Side-chain changes in a minibinder against a dinitrogenase iron-molybdenum cofactor biosynthesis protein

Target, from Eggerthellaceae: MRIAVASDDLNVSTNVGRCTSYMCYTVDRGVITQCQNFPNPCLPPVSTAALLHNLGVDLLLSYSLDESVRRVLQEGGVEVVTGVTGTARGAVESYLAHWLLDGEALESEGEAPEELG

Starting binder, 92 residues: SSPSEERDRRLVQFLYEMAKLLLEREGGSLDERQGRELTRIMYEIIEEFKRKGLSAEEGRRRVREALRERVGLPESIAAILAQIAEDYFKAQ

Predicted complex (target, then binder):
């Protein structure tokens, strides 16, 4: 699984299309095994979807995203979680911690707010 | 450096990192010679695009051919990187 974060200086960026980089985290069995930094060439939304697809990104974490861009990414096989803040690595770790708790210890607790709107 | 030069640098570095990733997926690697050649080729073509007014499509063709012939990238990888370059040229 690969999770990208739209990032500025290791923090979640407020502007996905103009972030400085995509920080890509390879995750195996709930643990980050690799981190790669891909400087953002600032392409239009359709091109950005193709770019993330070619990077093998399954999930994008961001602060916000226009619905039209979200649809383009989802059609390209990239799911999106918005309302994300903090450091890029911390955002990924928080996502994984929530996922692991739901899958391992709290099967029916059902915390599932993907957005903080 | 100028804002345009910074965007060009981001593109070139992005293409370098993506070439590494795509080659690793195929069990290969991008060696130092290939990385230096990729970087040099991209700056050459970007400069020609700006100075000679190449179309984005001509820029793409030149990138694809140079990555295949001079860097030695597989056709599939060269095509992916060239399309990204074309999209960049269109946005200029």
């Amino acid at each position: 699984m690969r999770i990208a974060v739209a990032s500025d200086d290791l923090n979640v960026s407020t502007n996905v299309g103009r972030c400085t980089s995509y920080m890509c985290y390879t995750v195996d069995r709930g643990v980050i095994t690799q981190c790669q930094n891909f400087p953002n060439p600032c392409l239009p939304p359709v091109s950005t979807a193709a770019l993330l697809h070619n990077l093998g990104v399954d999930l994008l974490l961001s602060y916000s995203l226009d619905e039209s861009v979200r649809r383009v990414l989802q059609e390209g096989g990239v799911e999106v979680v918005t309302g994300v803040t903090g450091t890029a690595r911390g955002a990924v770790e928080s996502y994984l911690a929530h996922w692991l708790l739901d899958g391992e210890a709290l099967e029916s607790e059902g915390e599932a707010p993907e957005e903080l709107g | 450096s100028s804002p345009s030069e910074e965007r060009d640098r981001r593109l070139v570095q992005f293409l370098y990192e993506m070439a590494k990733l795509l080659l690793e997926r195929e069990g290969g690697s991008l060696d130092e010679r290939q990385g230096r050649e990729l970087t040099r080729i991209m700056y050459e073509i970007i400069e020609e695009f700006k100075r000679k007014g190449l179309s984005a499509e001509e820029g793409r063709r030149r990138v694809r051919e140079a990555l295949r012939e001079r860097v030695g990238l597989p056709e599939s990888i060269a095509a992916i990187l060239a399309q990204i370059a074309e999209d960049y040229f269109k946005a200029q």

The site on the target runs from a strand carrying Phe38 and Pro39, through a loop from Asn40 to Pro44, to a helix bearing Ser47, Leu51, Asn54 and Leu55. Much of this surface is nonpolar. All structures and binding effects here are computational predictions, with no experimental measurements behind them.

The starting binder meets the site with helices 1 and 4. On helix 1, Arg10 lies against target Thr20, Pro39 and Asn40, Leu11 against Pro41, Gln13 against Pro39 and Glu17 against Phe38. Binder Phe14 sits among target Phe38, Pro41, Leu51 and Leu55, while binder Met18, Leu21 and Arg25 reach the end of the target helix. On helix 4, Ile80 meets target Asn54, Asp87 hydrogen-bonds to Ser47, Tyr88 rests on Leu43 and Ala91 on Pro44. This design is the first lead. Every change is to the binder, and each variant is built on the current lead and compared with it.

Variant 1. Under R10K+E17Y, the interface is predicted to become much weaker. Binder Arg10 spans target Thr20, Pro39 and Asn40, whereas lysine reaches only Pro39. Lysine keeps the positive charge but lacks the broad, flat guanidinium group, which may be what fits here. Tyr17 keeps the contact of Glu17 with target Phe38 and adds Pro39, so the shorter reach at position 10 is the more visible loss, though either change could be responsible. The starting design remains the lead.

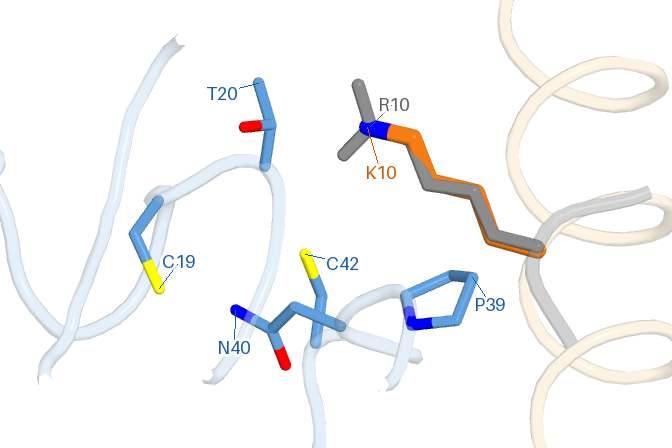
R10K near target Thr20, Pro39 and Asn40, with the old side chain in gray, the new one in orange and target residues in blue. Each close-up shows one of several predicted models, with close polar atoms joined by dashes; the description keeps to bonds found in a majority of the models.

Variant 2. Relative to the current lead, L11I+L22I gives a poorer predicted binder. Both changes are on helix 1, and neither alters its partners: position 11 still rests on target Pro41, and position 22 still only grazes target Asn54. The contacts do not explain the loss. Isoleucine branches close to the backbone and favors a helix less than leucine does, which is one possible cost. Both leucines stay.

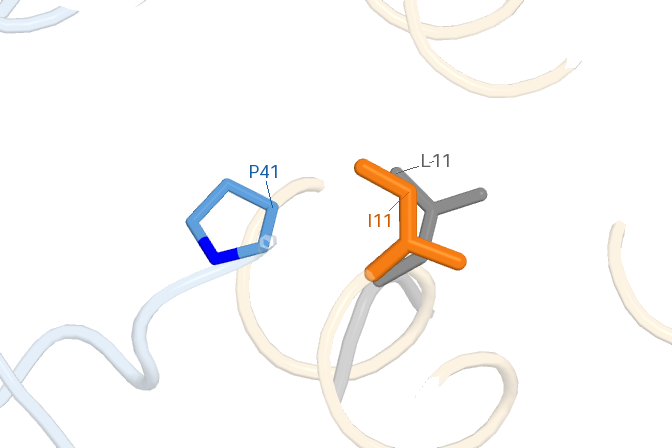
L11I beside target Pro41.

Variant 3. With F49H+I84V introduced, the computed affinity for the target rises. Position 49, on helix 2, makes no consistent contact with the target as either residue. Position 84, on helix 4, only brushes target Leu43 before and after. The visible gain is elsewhere, as binder Met18 now reaches target Leu51. A smaller side chain at 84 may let the nonpolar faces settle together, but the two changes are not tested separately. This variant becomes the lead.

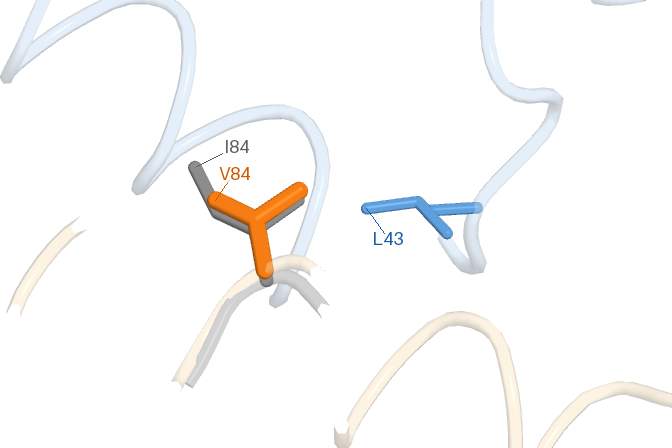
I84V beside target Leu43.

Variant 4. E17D+L22F, compared with the current lead, produces much looser predicted binding. Binder Asp17 still touches target Phe38, and Phe22 makes fuller contact with target Asn54 than leucine does. Binder Ala91 picks up target Pro44, but Met18 loses its recent contact with Leu51. Aspartate is a poor helix former and brings its charge closer to the backbone, while the ring at 22 may disturb the neighboring Met18. Neither change is kept.

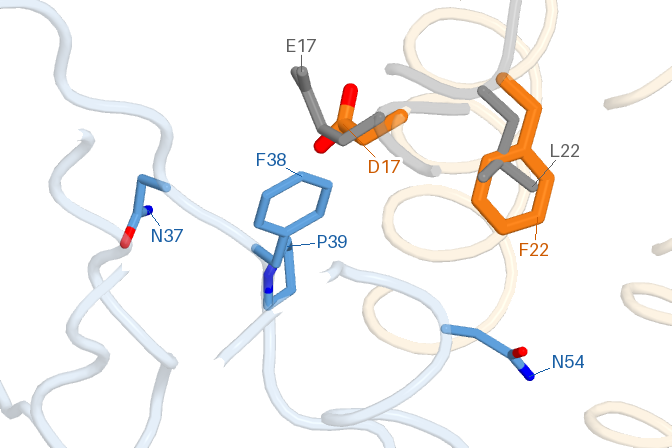
E17D and L22F with target Asn37, Phe38, Pro39 and Asn54.

Variant 5. The R10E+M18E variant looks like a far worse binder than the current lead in the prediction. It cannot be placed reliably on the target, so only the old contacts offer guidance. Binder Arg10, which lies along target Thr20, Pro39 and Asn40, is shortened and reversed in charge. Binder Met18 lies on target Leu51 and Leu55, where a carboxylate would probably have to shed water without finding a polar partner. The lead is unchanged.

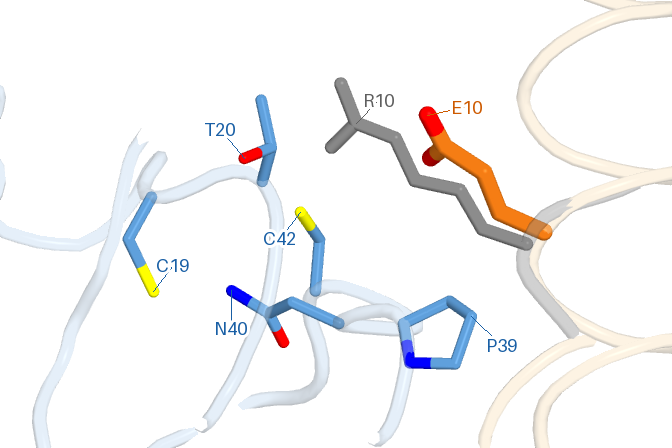
R10E near target Cys19, Thr20, Pro39 and Asn40.

Variant 6. Under R7L+F14M, the modelled interface becomes stronger. Binder Arg7 has no lasting target contact, whereas leucine settles against target Cys42 and extends the nonpolar interface along the loop. Met14 keeps target Phe38 and Leu51 but, in this model, gives up the contacts of Phe14 with Pro41 and Leu55. Elsewhere, binder Arg10 gains a hydrogen bond to the backbone of target Asn40, Val84 reaches Leu51 and Tyr88 reaches Pro41. A flexible methionine in place of a rigid ring may allow closer seating, though the credit belongs to the pair. Both changes enter the lead.

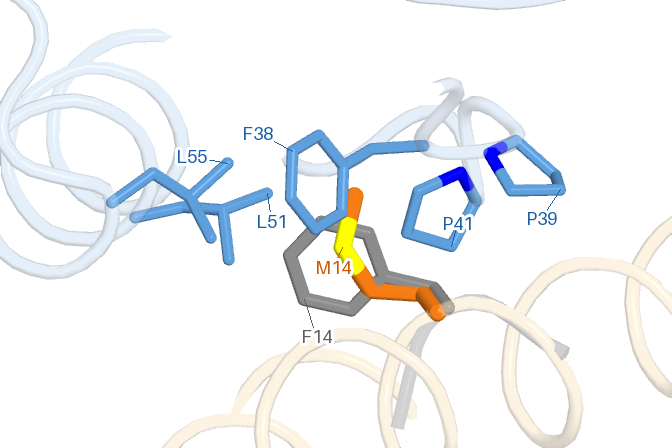
F14M among target Phe38, Pro41, Leu51 and Leu55.

Variant 7. Relative to the current lead, Q13G+A91V makes a better predicted binder. Binder Gln13 rests on target Pro39, which glycine hardly reaches. On helix 4, valine keeps the contact of Ala91 with target Pro44 and offers the proline ring more nonpolar surface. Binder Met14 gains target Pro41, and Asp87 gains Leu43. Glycine usually destabilizes a helix, so it may either make useful room or simply be carried by the valine. This variant takes over as the lead.

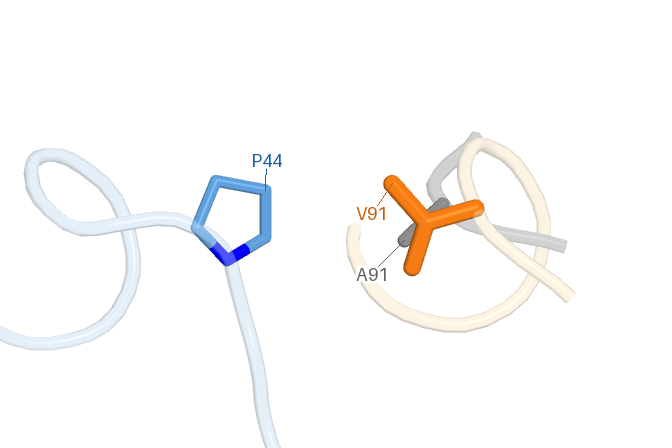
A91V beside target Pro44.

Variant 8. With R10I+E17D introduced, predicted affinity falls sharply, and no dependable arrangement of the complex emerges. In the current lead, binder Arg10 hydrogen-bonds to the backbone of target Cys19 and Asn40 while lying against Thr20 and Pro39. An isoleucine side chain cannot donate such bonds. Aspartate again shortens the residue facing target Phe38, so both changes are plausible causes. The lead stays as it is.

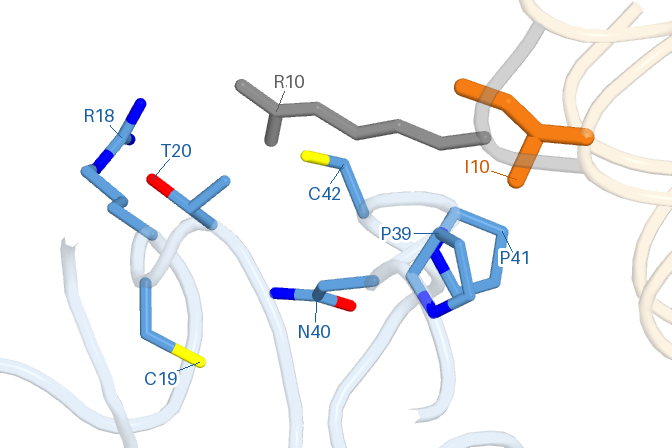
R10I near target Cys19, Thr20, Pro39 and Asn40.

Variant 9. M14H+E17Q, set against the current lead, produces far looser binding in the model. Binder Met14 in the lead touches target Phe38, Pro41, Leu51 and Leu55. Histidine loses Leu55 and gains a hydrogen bond to the backbone of Pro39, while Gln17 keeps the contact with Phe38. The new bond does not rescue the variant. A likely reason is that a polar ring is costly to bury in this hydrophobic patch, although the glutamine may also contribute. Both changes are dropped.

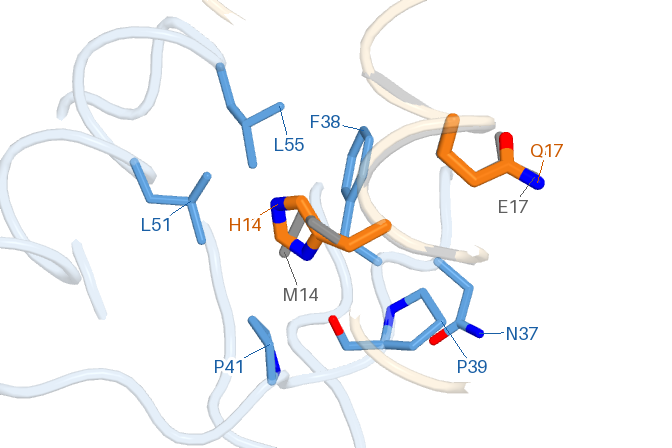
M14H and E17Q with target Phe38, Pro39, Pro41, Leu51 and Leu55.

Variant 10. The R10W+E17N variant is predicted to be a much worse binder than the current lead, and its position on the target is uncertain. Tryptophan is large and flat, but it probably cannot reproduce the hydrogen bonds from binder Arg10 to the backbone of target Cys19 and Asn40. Asparagine, like aspartate, is short and favors a helix less than the Glu17 that lies on target Phe38. The lead is retained.

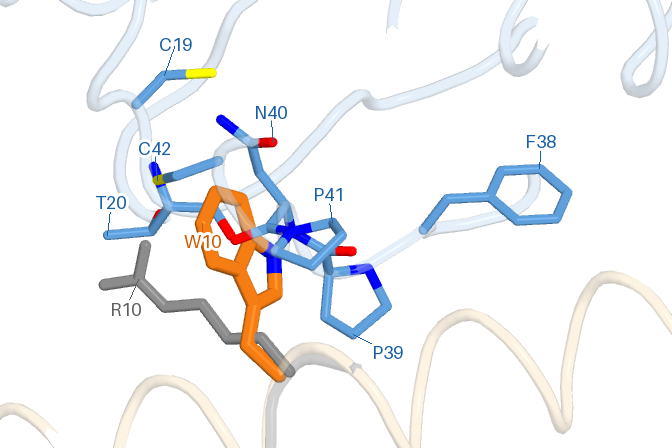
R10W near target Cys19, Thr20, Pro39 and Asn40, with the variant laid onto the earlier design's pose.

Variant 11. Under L11Y+E17F, the interface is expected to become far weaker. The prediction settles on no clear binding mode. In the lead, binder Leu11 rests on target Pro41 and Glu17 on Phe38. Aromatic rings can pair well with both proline and phenylalanine, but they need room, and these two may crowd the face of helix 1. Neither is carried forward.

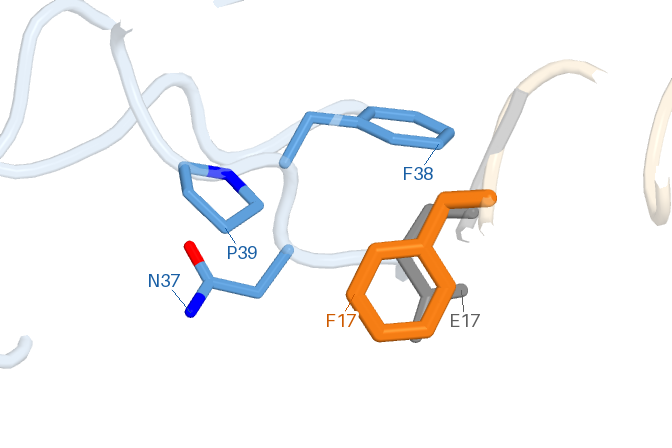
E17F near target Asn37, Phe38 and Pro39.

Variant 12. Relative to the current lead, E17M+L22M gives a roughly equivalent predicted binder. Binder Met17 keeps the contact with target Phe38, and Met22 rests on target Asn54 where leucine only grazes it, but Met18 loses Leu55. Unless the changes offset each other, a negative charge at 17 is not essential. Methionine and glutamate share a long, helix-friendly chain that can lie along an aromatic ring. Glutamine does too, which points toward His14 as the larger problem in variant 9. The lead does not change.

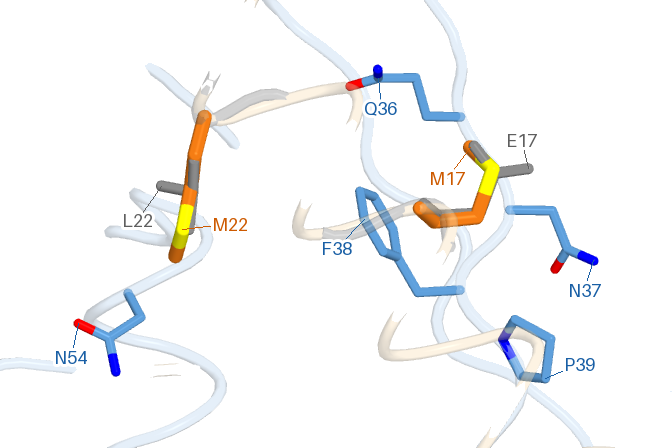
E17M and L22M with target Gln36, Phe38, Pro39 and Asn54.

Variant 13. With R10E+V84S introduced, the computed affinity drops steeply, and the binder finds no convincing placement. Glutamate cannot donate the hydrogen bonds that binder Arg10 makes to target Cys19 and Asn40, and backbone carbonyl oxygens would tend to repel it. Serine puts a hydroxyl where binder Val84 lightly touches target Leu43 and Leu51. Arg10 is the shared loss in several poor variants, though it is never changed alone. The lead stands.

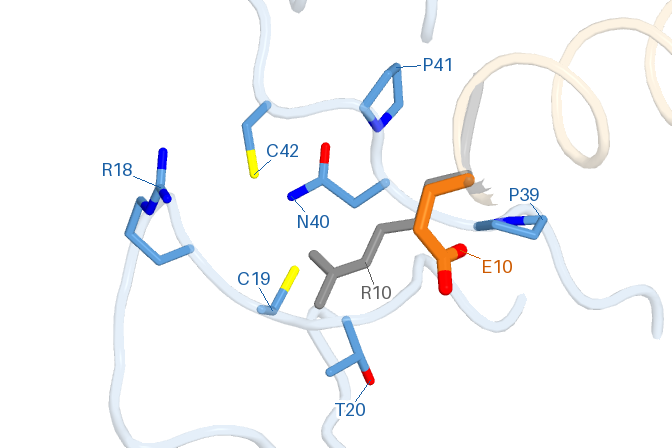
R10E near target Cys19, Thr20, Pro39 and Asn40, shown with the variant superposed on the earlier design's pose.

Variant 14. L21Q+V84M, compared with the current lead, produces looser predicted binding. Binder Gln21 keeps the contact of leucine with target Leu55 and adds a hydrogen bond to target Arg2. Met84 presses on target Leu43 and Leu51, which valine only skims. Binder Met18 gains target Asn54, while Asp87 loses Leu43. The added contacts do not pay off, perhaps because an exposed hydrogen bond is worth less than leucine's nonpolar surface, or because the longer residue at 84 shifts helix 4. Leu21 and Val84 stay.

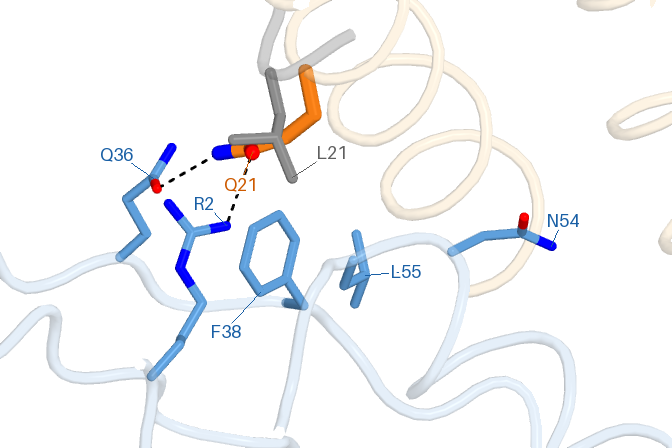
L21Q near target Arg2, Phe38 and Leu55.

Variant 15. The R25A+I80T variant looks neither better nor worse than the current lead in predicted binding. In the starting design, binder Arg25 hydrogen-bonds to the backbone of target Asn54 and Leu55 and sits near the like charge of target Arg2. In the lead it only skirts Asn54, Leu55 and Gly56, and alanine gives up even that. Binder Thr80 meets target Asn54 as isoleucine does. Both positions appear to have some latitude, but the lead is kept.

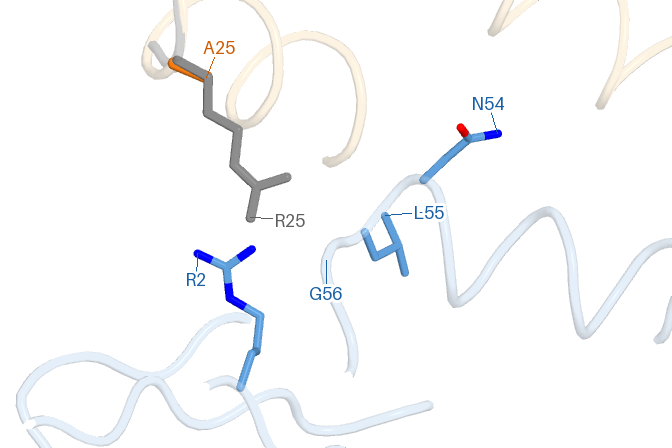
R25A near target Arg2, Asn54, Leu55 and Gly56.

Variant 16. Under L7W+R25Y, the predicted interface becomes much weaker, with no trustworthy model of the complex. The changes put large rings at both ends of the binding face of helix 1. Tryptophan may be too bulky where binder Leu7 meets target Cys42, and tyrosine may fit poorly where binder Arg25 skirts the end of the target helix. Neither is adopted.

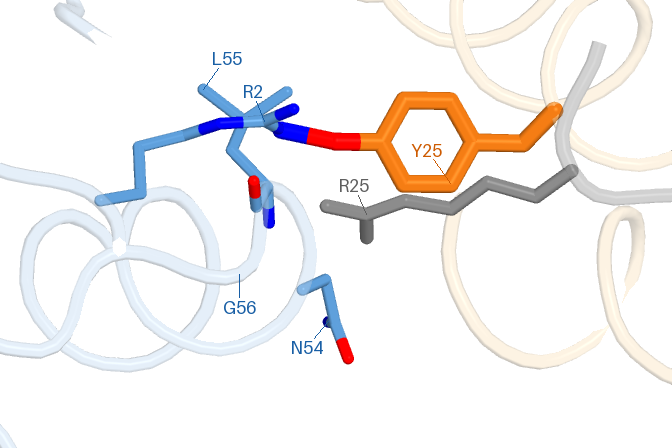
R25Y near target Arg2, Asn54, Leu55 and Gly56.

Variant 17. Relative to the current lead, L7V+R25S makes a far poorer predicted binder. Valine loses the contact of binder Leu7 with target Cys42, and Ser25 has no persistent target partner. Binder Arg10 also loses its hydrogen bonds to the backbone of target Cys19 and Asn40. Since alanine at 25 is tolerated in variant 15, position 7 is the likelier cause. Leucine there may help hold Arg10, one helical turn away, against the target. The lead is unchanged.

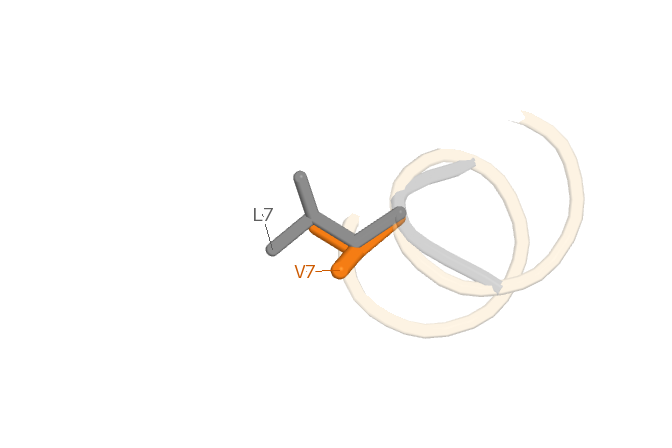
L7V with the old binder laid onto the new pose, where no target residue is close enough to be drawn.

Variant 18. With L7Y+R25Y introduced, modelled affinity falls a long way, and the binder's placement is again unreliable. Tyrosine replaces the compact binder Leu7 at target Cys42 with a longer ring carrying a polar tip. The result matches variant 16, but both share Tyr25 in place of the arginine near target Asn54, so the fault cannot be assigned to position 7 alone. Leu7 and Arg25 are retained.

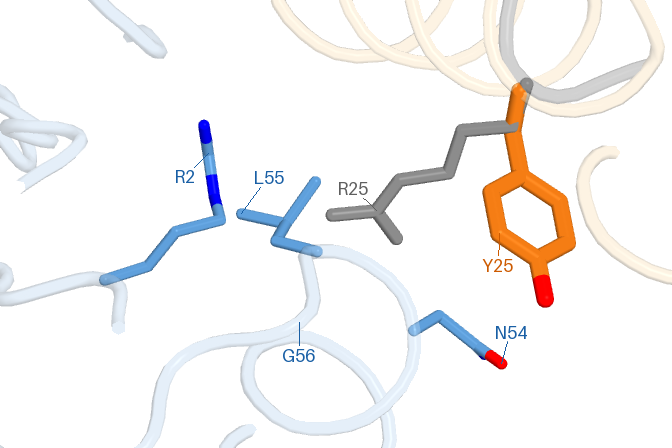
R25Y near target Arg2, Asn54, Leu55 and Gly56, with the variant placed on the earlier design's pose.

Variant 19. E17V+Y88E, compared with the current lead, produces much looser computed binding and no well-defined complex. Binder Tyr88 covers target Pro41 and Leu43, and glutamate would trade that aromatic surface for a charge beside nonpolar residues. Valine is shorter than binder Glu17 and branches near the backbone, so it may suit both the helix and target Phe38 less well. The lead is kept.

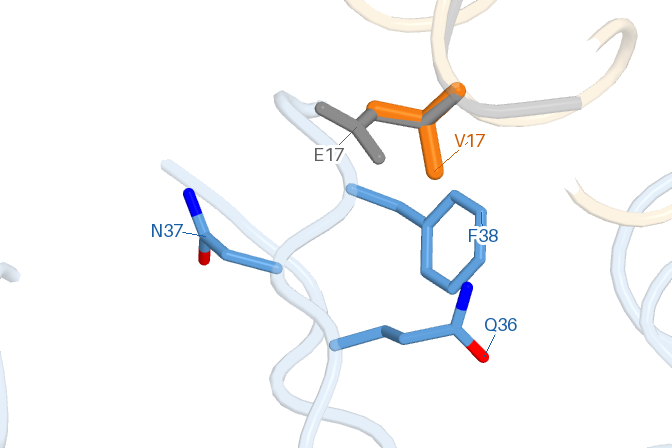
E17V near target Gln36, Asn37 and Phe38, with the variant overlaid on the earlier design's pose.

The best design overall is variant 7, which carries R7L+Q13G+F14M+F49H+I84V+A91V relative to the start. It is predicted to bind far better than the starting design, and its interface is modelled with confidence.

Final binder: SSPSEELDRRLVGMLYEMAKLLLEREGGSLDERQGRELTRIMYEIIEEHKRKGLSAEEGRRRVREALRERVGLPESIAAILAQVAEDYFKVQ

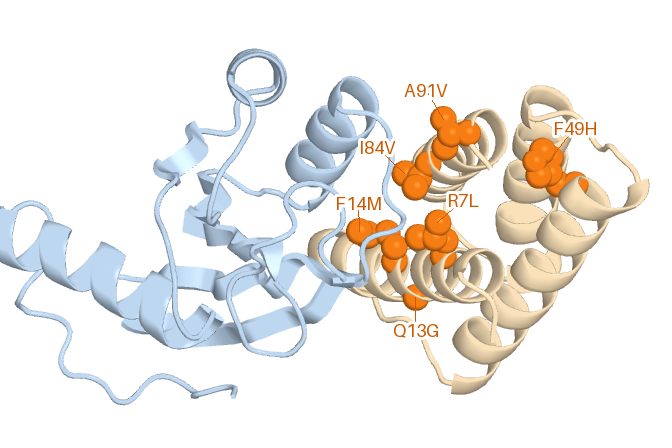
The whole final complex, with the target in pale blue, the binder in pale orange and the side chains that differ from the start as orange spheres.

The predictions favor a binder that covers this target's nonpolar surface with moderately sized side chains and adds a few well-placed hydrogen bonds. Because the changes come in pairs, the preference at any single position is an inference. On helix 1, the favored design has Arg10 bonding to the backbone of target Cys19 and Asn40, with Leu7 on target Cys42 and Leu11 on Pro41. Binder Met14, Met18 and Leu21 cover the patch formed by target Phe38, Leu51 and Leu55. Position 17 appears to suit a long, unbranched residue such as glutamate or methionine against target Phe38. On helix 4, the predictions favor a small hydrophobic residue at 84, Asp87 bonded to target Ser47, Tyr88 over Pro41 and Leu43, and Val91 on Pro44. Binder positions 25 and 80 appear able to take alanine and threonine.

The predictions disfavor replacing binder Arg10, even with lysine, and placing polar or charged side chains at 14, 18, 21, 84 or 88. Variants with aromatic rings at 7, 11, 17, 22 or 25, or with shorter residues at 7 or 17, also fare poorly. An extra contact or hydrogen bond is not enough to improve predicted binding, and the better designs are those in which neighboring binder residues also gain contact with the target.